# Antibody substitutions against a Microvirga DUF465 protein

A proline in a short loop between helices marks the antibody's site on this target, a DUF465 domain-containing protein from Microvirga. The flanking helices mix hydrophobic and charged side chains. All structures and binding outcomes here are computational estimates, and none has been measured.

Target sequence: MPKSPIAQQRHHSPGFYSTIREVLHTLGNIDFQNEFDLDRVDKGVPDEELKQYIKQQIRAAHQRKRQSYVDLLHELRKQRAHQSFAA

Starting antibody Fv: VH: EVQLVQSGAEVKKPGESLKISCKGSGYSSPYYYFGWVRQMPGKGLEWMGFILLFAGVTNYAPSFQGQVTISADKSISTAYLQWSSLKASDTAMYYCARIPFLFSEDDNDSWGQGTLVTVSS VL: DIQMTQSPSSLSASVGDRVTITCRASQSVSNWLAWYQQKPGKAPKLLIYAASSLESGVPSRFSGSGSGTDFTLTISSLQPEDFATYYCQQLYSRPWTFGQGTKVEIK

Backbone model:
């Protein structure tokens, strides 16, 4: 299971910077894990049809997971801009 | 540690249905095949097919296509082998195996203990 | 389907003997070949993967060689606990077929 969403921490000023940084760090980890998994499939599945199918499924799952964190990052950046405007 | 625990031995009559199970534990990676292997009395190992739990995709060896159903419940890490109408020729030991996509020093196959299925009049 | 043919079907050998079992594929499987040991009433146990890589915890007297179509499992000095049936399996092309097995008996 992936880590819990970082959204619970976005309401604190120090946690706000920490939350954005944590989301960026999580995105990096997700992308690294995806490349590692694809490499293992390349090395471990000689059947080309099966290989491409498995890689397609891995890429689709990665994009869905990645997109949820991209959306969270976008929301957090909107909150940061809103708070700056209100101050 | 990886463990595969199969359901208990079965004694059935021709025409009856049967579903046997294989529950896996002790691993977290979803990147493996859950395979089934038949061994008829006094005979060698026969590859039956696999399921990819994370994708829900099955693959059957041609001689088993349409003869059995491979399925799974991903939420409890369990694979199933099922017959709608057993034949005496289905009498065999059935093994499940967890086969990682890439064998390595840290991740190799694991086998269940086997389920003996006896089909007799 | 890729057929896997093992030789011999059975053999008898003494403790300390060098034992060689061969497996021939009907077409190339590159190095995607595994060797298993099966004792009566037990599940198969992986010995060799990727044609020549020794599984952790398997005694060093076991070795595998070959690539393509011709593969060999060697037991350099047979021990009493090595009586069993040995199987090769190709994992290159579906379906992932086994050889018919080689029974090793110790005298």

Numbering is sequential along each chain. Antibody residues are labelled heavy or light, and all others are the target's. Each step is compared with the template, the best design so far.

## Heavy CDR-H2 and the area around Leu50

Step 1 makes heavy F54L and A55P. Heavy Phe54 rests on target Gln57 and Ile58, while heavy Ala55 grazes Tyr53 and Gln57. Predicted binding is weaker. The leucine finds no lasting partner and the proline only brushes Gln57, so lost ring packing or a stiffened loop may be responsible.

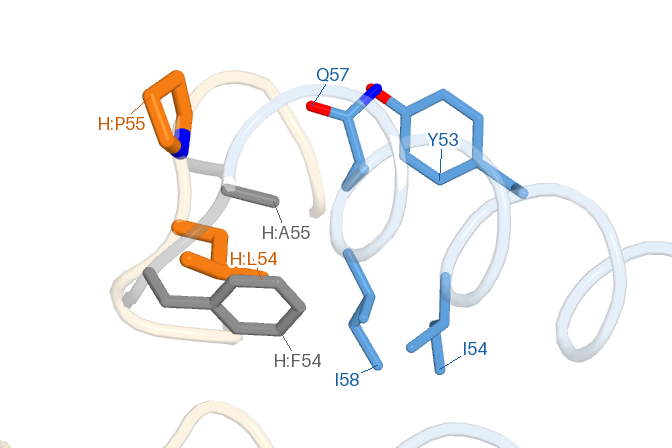
Heavy F54L and A55P near target Tyr53, Gln57 and Ile58, with old side chains gray, new ones orange and target residues blue. These views use one predicted model apiece and draw its polar contacts as dashes; the discussion ignores those that don't recur across predictions.

Step 2 combines heavy Y33L, F50V and L52W with light R94Y. Heavy Tyr33, heavy Phe50 and light Arg94 surround target Leu50, the arginine also pairs with Asp47 and Glu49, and heavy Leu52 meets Ile54. The variant ranks far lower. It cannot be placed reliably on the target, possibly because it loses both the charge pairing and the fit around Leu50.

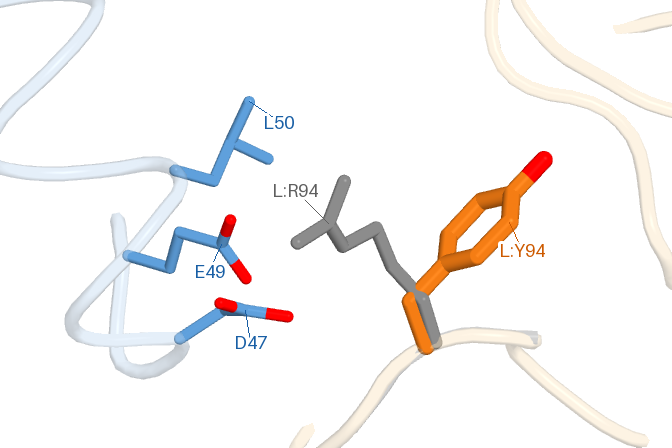
Light R94Y, overlaid on the earlier pose, with target Asp47, Glu49 and Leu50.

Step 3 tries heavy Y33F, F50I and V57M with light W32F. The original heavy residues touch target Leu50 and Tyr53, and light Trp32 covers Lys43, Gly44 and Pro46. Predicted affinity decreases. In a shifted pose, heavy Phe33 moves to Ile54, heavy Ile50 hardly reaches Leu50, and light Phe32 misses Lys43. Thinner hydrophobic cover is a plausible cause.

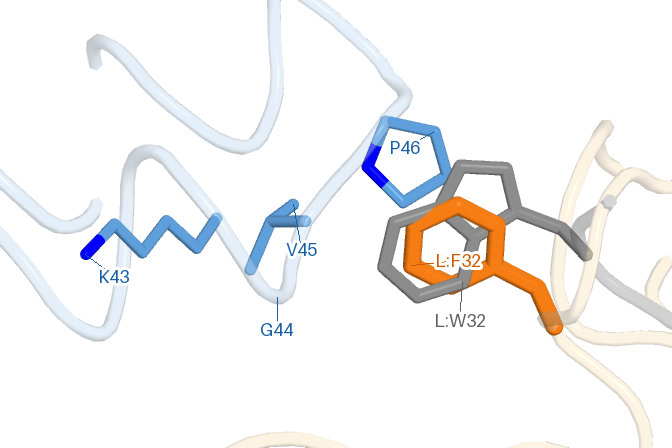
Light W32F beside target Lys43, Gly44, Val45 and Pro46.

## Heavy CDR-H1 and CDR-H3 along the helices

Step 4 introduces heavy Y31F and G56S. Heavy Tyr31 hydrogen-bonds to target Asp37 and lies against it and Ile58; heavy Gly56 has no regular partner. Predicted binding is essentially unchanged, and the template stays. The phenylalanine keeps only the Asp37 packing and the serine adds no contact, suggesting that the hydroxyl is dispensable here.

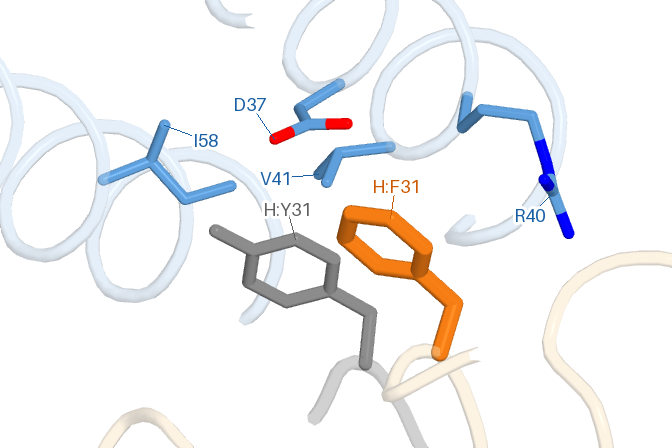
Heavy Y31F with target Asp37, Arg40, Val41 and Ile58.

Step 5 brings heavy Y31W, V57L, F101S and L102F. Heavy Tyr31 meets target Asp37 and Ile58, and heavy Val57 meets Tyr53. Heavy Phe101 sits on Val41, Val45 and Ile54, and heavy Leu102 on Lys43 and Gly44. Predicted binding is reduced. The pose moves, the tryptophan additionally reaches Ala61, and heavy Phe102 takes over Val45 and Ile54. The small, polar serine only skims Gly44 and probably leaves the hydrophobic patch underfilled.

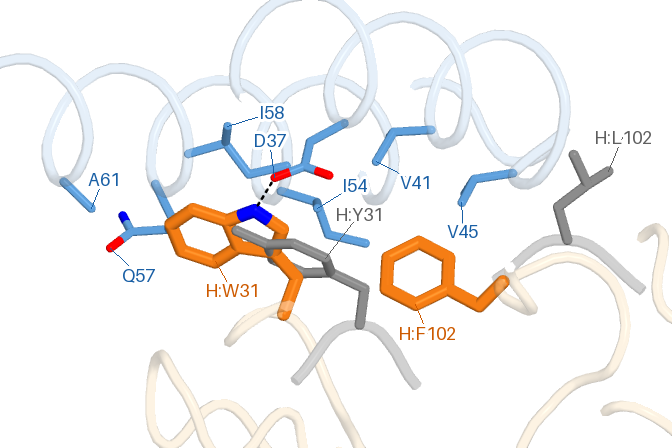
Heavy Y31W and L102F near target Asp37, Val45, Ile54, Ile58 and Ala61.

Step 6 joins heavy V57R, F101Y and L102I to light L91V. The heavy positions start with the same contacts as in step 5, and light Leu91 grazes target Pro46. Predicted affinity decreases sharply. No dependable binding geometry emerges. A hydroxyl forced against the valines could be costly, though the other substitutions may contribute.

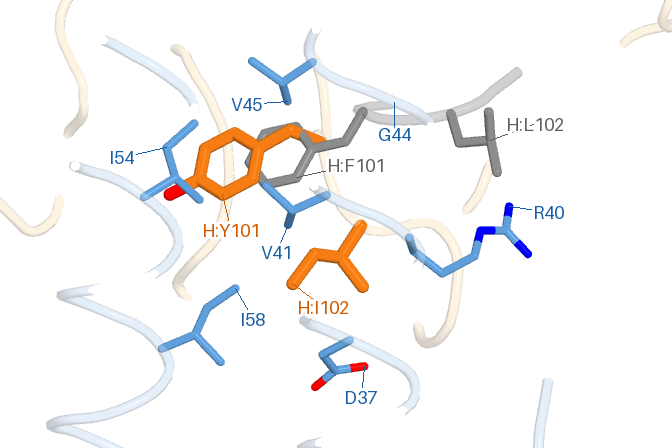
Heavy F101Y and L102I near target Val41, Gly44, Val45 and Ile54.

Step 7 pairs heavy S28T with Y31W. Heavy Ser28 has no stable contact, while heavy Tyr31 engages target Asp37 and Ile58. Predicted binding is stronger, and this becomes the template. The tryptophan preserves those contacts, including the hydrogen bond, and extends to Ala61. Heavy Tyr33 gains Ile54, heavy Ala55 settles on Tyr53, and heavy Leu52 trades Ile54 for Tyr53. The broader ring likely helps, although an indirect effect of the threonine remains possible.

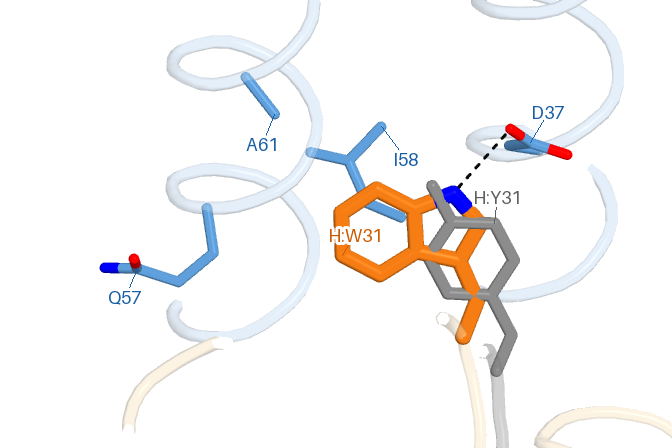
Heavy Y31W with target Asp37, Gln57, Ile58 and Ala61.

## Light CDR-L3 and the neighbouring heavy loops

Step 8 makes light Y92T and W96N. Light Tyr92 lies against target Pro46, and light Trp96 just reaches Leu50. This design ranks much lower. Its position on the target is uncertain. Aromatic rings pack well against proline, and the small polar replacements presumably give up that support.

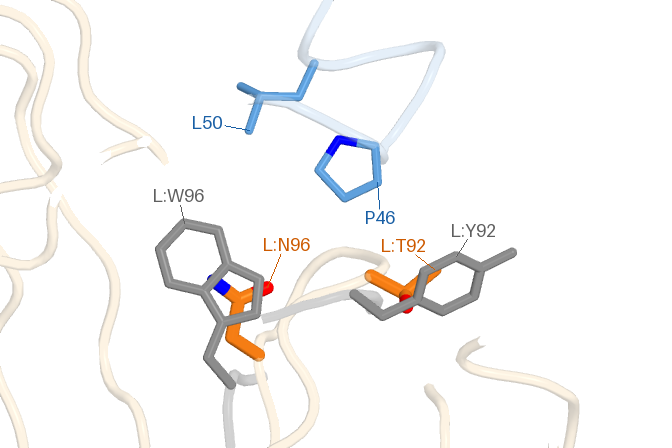
Light Y92T and W96N with target Pro46 and Leu50.

Step 9 tests heavy W31L and light S93N. Heavy Trp31 bonds to target Asp37 and spans Ile58 and Ala61; light Ser93 makes no consistent contact. Predicted binding is much weaker. The antibody shifts, leaving the leucine on Asp37 and Arg40 without a hydrogen bond, and the asparagine grazing Asp47. The neighbouring contacts gained in step 7 vanish, suggesting that the ring helps seat the heavy loops.

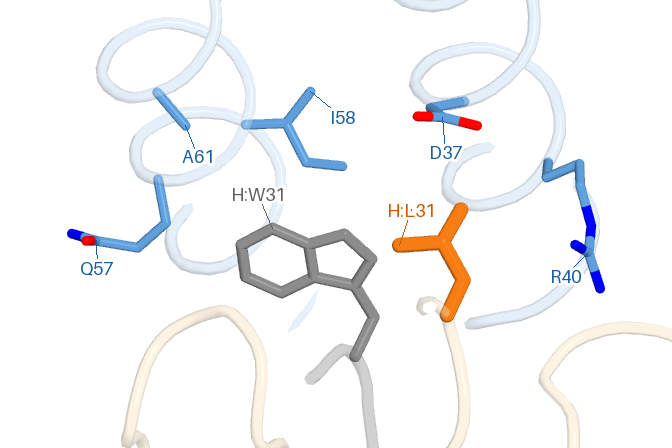
Heavy W31L with target Asp37, Arg40, Ile58 and Ala61.

Step 10 combines heavy Y33F, F50W and F101Y with light R94K. The original heavy rings cover target Val41, Val45, Leu50 and Ile54, and light Arg94 pairs with Asp47 and Glu49. Predicted binding is greatly reduced. The complex has no trustworthy arrangement to inspect. Tyrosine at heavy 101 is again a suspect, as are crowding at Leu50 and lysine's narrower hydrogen-bonding reach.

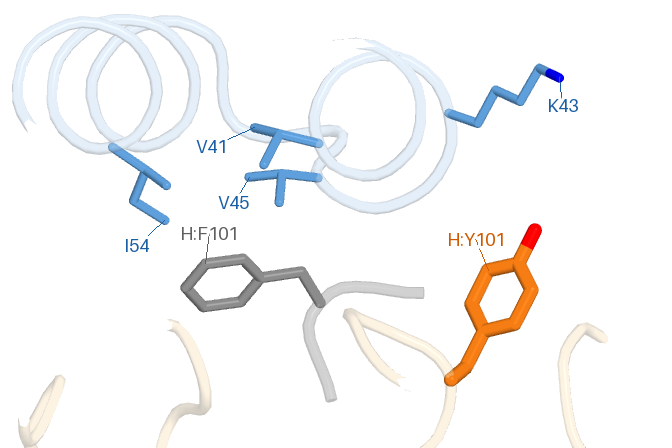
Heavy F101Y, overlaid on the earlier pose, with target Val41, Val45 and Ile54.

Step 11 introduces heavy W31Y, Y33T, F50K and L52M. The outgoing residues touch target Asp37 and a stretch comprising Leu50, Tyr53, Ile54, Ile58 and Ala61. Predicted affinity falls steeply. The modelled placement is unreliable, perhaps because threonine and a charged lysine are poor partners for Leu50.

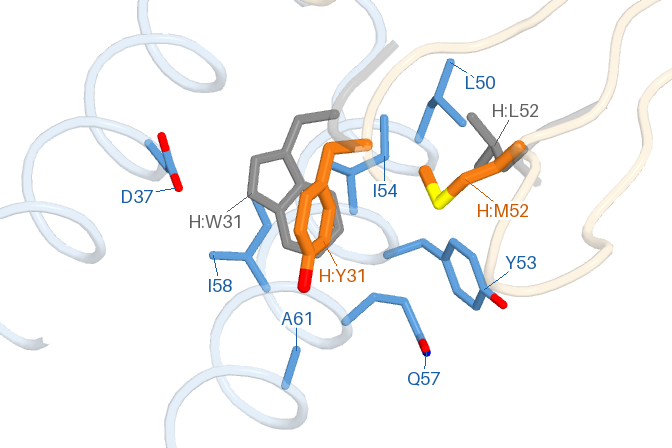
Heavy W31Y and L52M, overlaid on the earlier pose, near target Asp37, Tyr53, Ile54 and Ile58.

Step 12 makes light L91V and W96F, whose original side chains merely brush target Pro46 and Leu50, respectively. The variant ranks far below the template. Both faint contacts persist while others rearrange, which does little to explain the drop. These residues may instead support the pairing of the heavy and light chains.

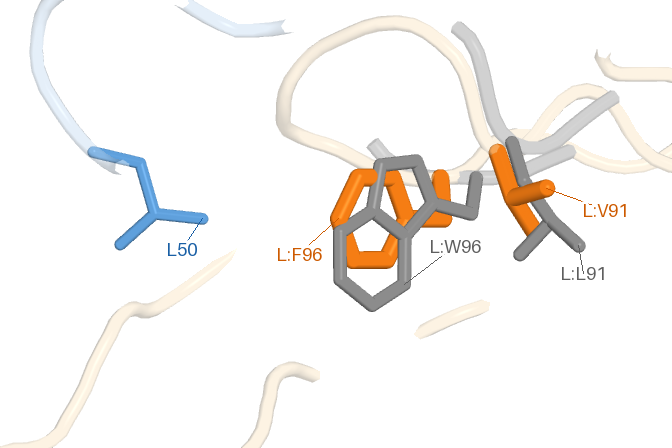
Light L91V and W96F near target Leu50.

## The helix face at Asp37 and Arg40

Step 13 tries heavy W31Y and F101L. Heavy Trp31 contacts target Asp37, Ile58 and Ala61, and heavy Phe101 contacts Val41, Val45 and Ile54. Predicted binding is improved, and both substitutions enter the template. The tyrosine now hydrogen-bonds to Gln33 and Asp37 and lies along Phe36 and Arg40. The leucine keeps both valines, while heavy Tyr33 leaves Leu50 and Ile54. A smaller hydrophobe at heavy 101 may let the antibody settle differently along this helix.

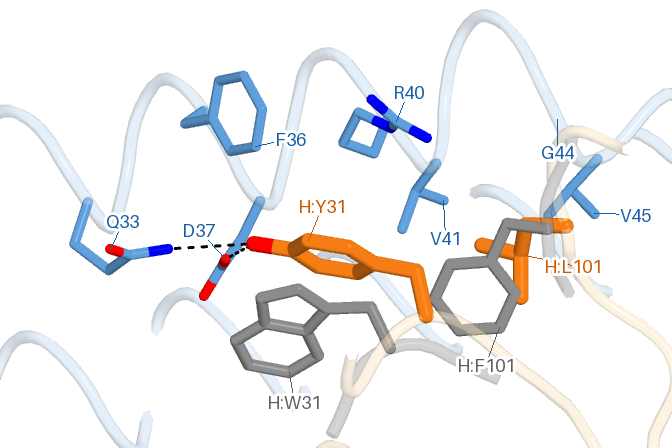
Heavy W31Y and F101L, with the earlier binder overlaid on the new pose, near target Gln33, Phe36, Asp37, Arg40, Val41 and Val45.

Step 14 brings heavy P30K, G56D and L102E with light N31D. Of the original residues, only heavy Leu102 steadily touches the target, at Arg40, Lys43 and Gly44. Predicted affinity increases, making this the template. Heavy Lys30 forms a salt bridge with Asp37 and heavy Glu102 with Arg40, while neither new aspartate finds a lasting partner. Charge matching probably helps, but no substitution is isolated.

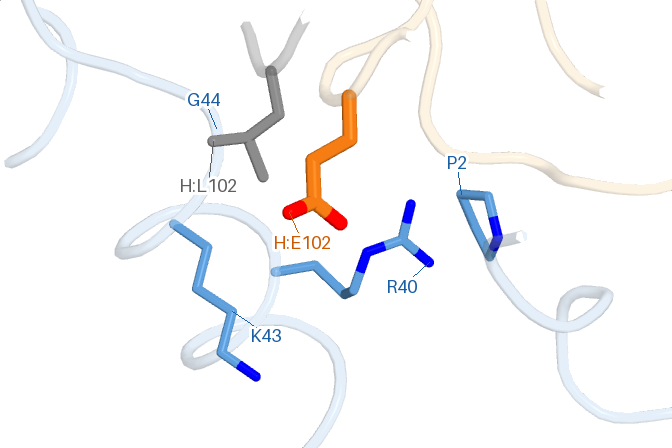
Heavy L102E with target Arg40, Lys43 and Gly44.

Step 15 pairs heavy Y31L with light R94N. Heavy Tyr31 engages target Gln33, Phe36, Asp37 and Arg40, and light Arg94 holds Asp47, Glu49 and Leu50. Predicted binding is far weaker. The leucine retains only Asp37 packing, the neutral asparagine scarcely touches Asp47 and Leu50, and heavy Lys30 loses its salt bridge. Both ends of the interface appear to loosen.

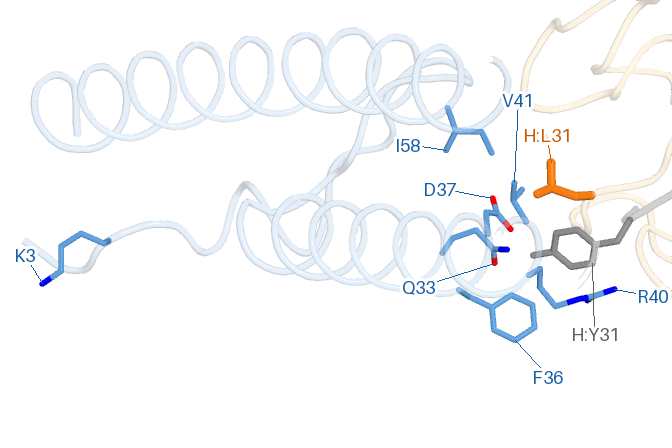
Heavy Y31L with target Gln33, Phe36, Asp37 and Arg40.

## The assembled interface

The best design is that of step 14, which ranks far above the start and has a confidently predicted interface. It carries heavy S28T, P30K, G56D, F101L and L102E, plus light N31D.

Final antibody Fv: VH: EVQLVQSGAEVKKPGESLKISCKGSGYTSKYYYFGWVRQMPGKGLEWMGFILLFADVTNYAPSFQGQVTISADKSISTAYLQWSSLKASDTAMYYCARIPLEFSEDDNDSWGQGTLVTVSS VL: DIQMTQSPSSLSASVGDRVTITCRASQSVSDWLAWYQQKPGKAPKLLIYAASSLESGVPSRFSGSGSGTDFTLTISSLQPEDFATYYCQQLYSRPWTFGQGTKVEIK

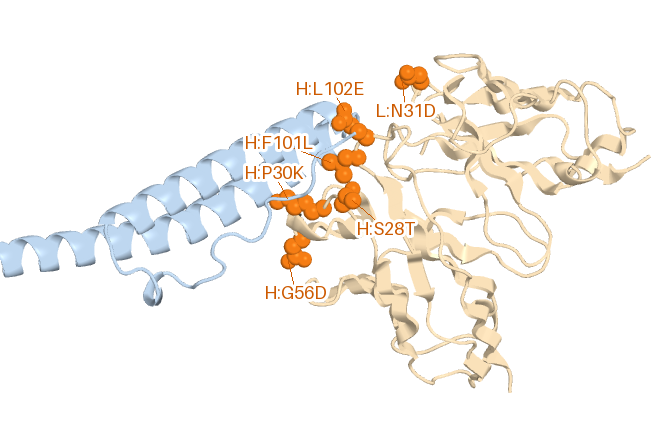
The final complex, with the target pale blue, the antibody pale orange and side chains that differ from the start as orange spheres.

The predictions favor a hydrophobic centre bordered by matched charges, although most evidence comes from combined substitutions. The centre uses heavy Phe50 on target Leu50, heavy Leu52 on Ile54, heavy Phe54 on Ile58, heavy Val57 on Tyr53 and heavy Leu101 on Val41. Light Trp32 and Tyr92 supply rings for Pro46. At the edges, the preferred partners are an aromatic at heavy 31 and lysine at heavy 30 for Asp37, glutamate at heavy 102 for Arg40, and arginine at light 94 for Asp47 and Glu49.

Designs rank lower when they include leucine at heavy 31, serine or tyrosine at heavy 101, or replacements for heavy Phe50 or light Arg94. The predictions also argue against shrinking light Leu91 and Trp96, despite their faint contact with the target.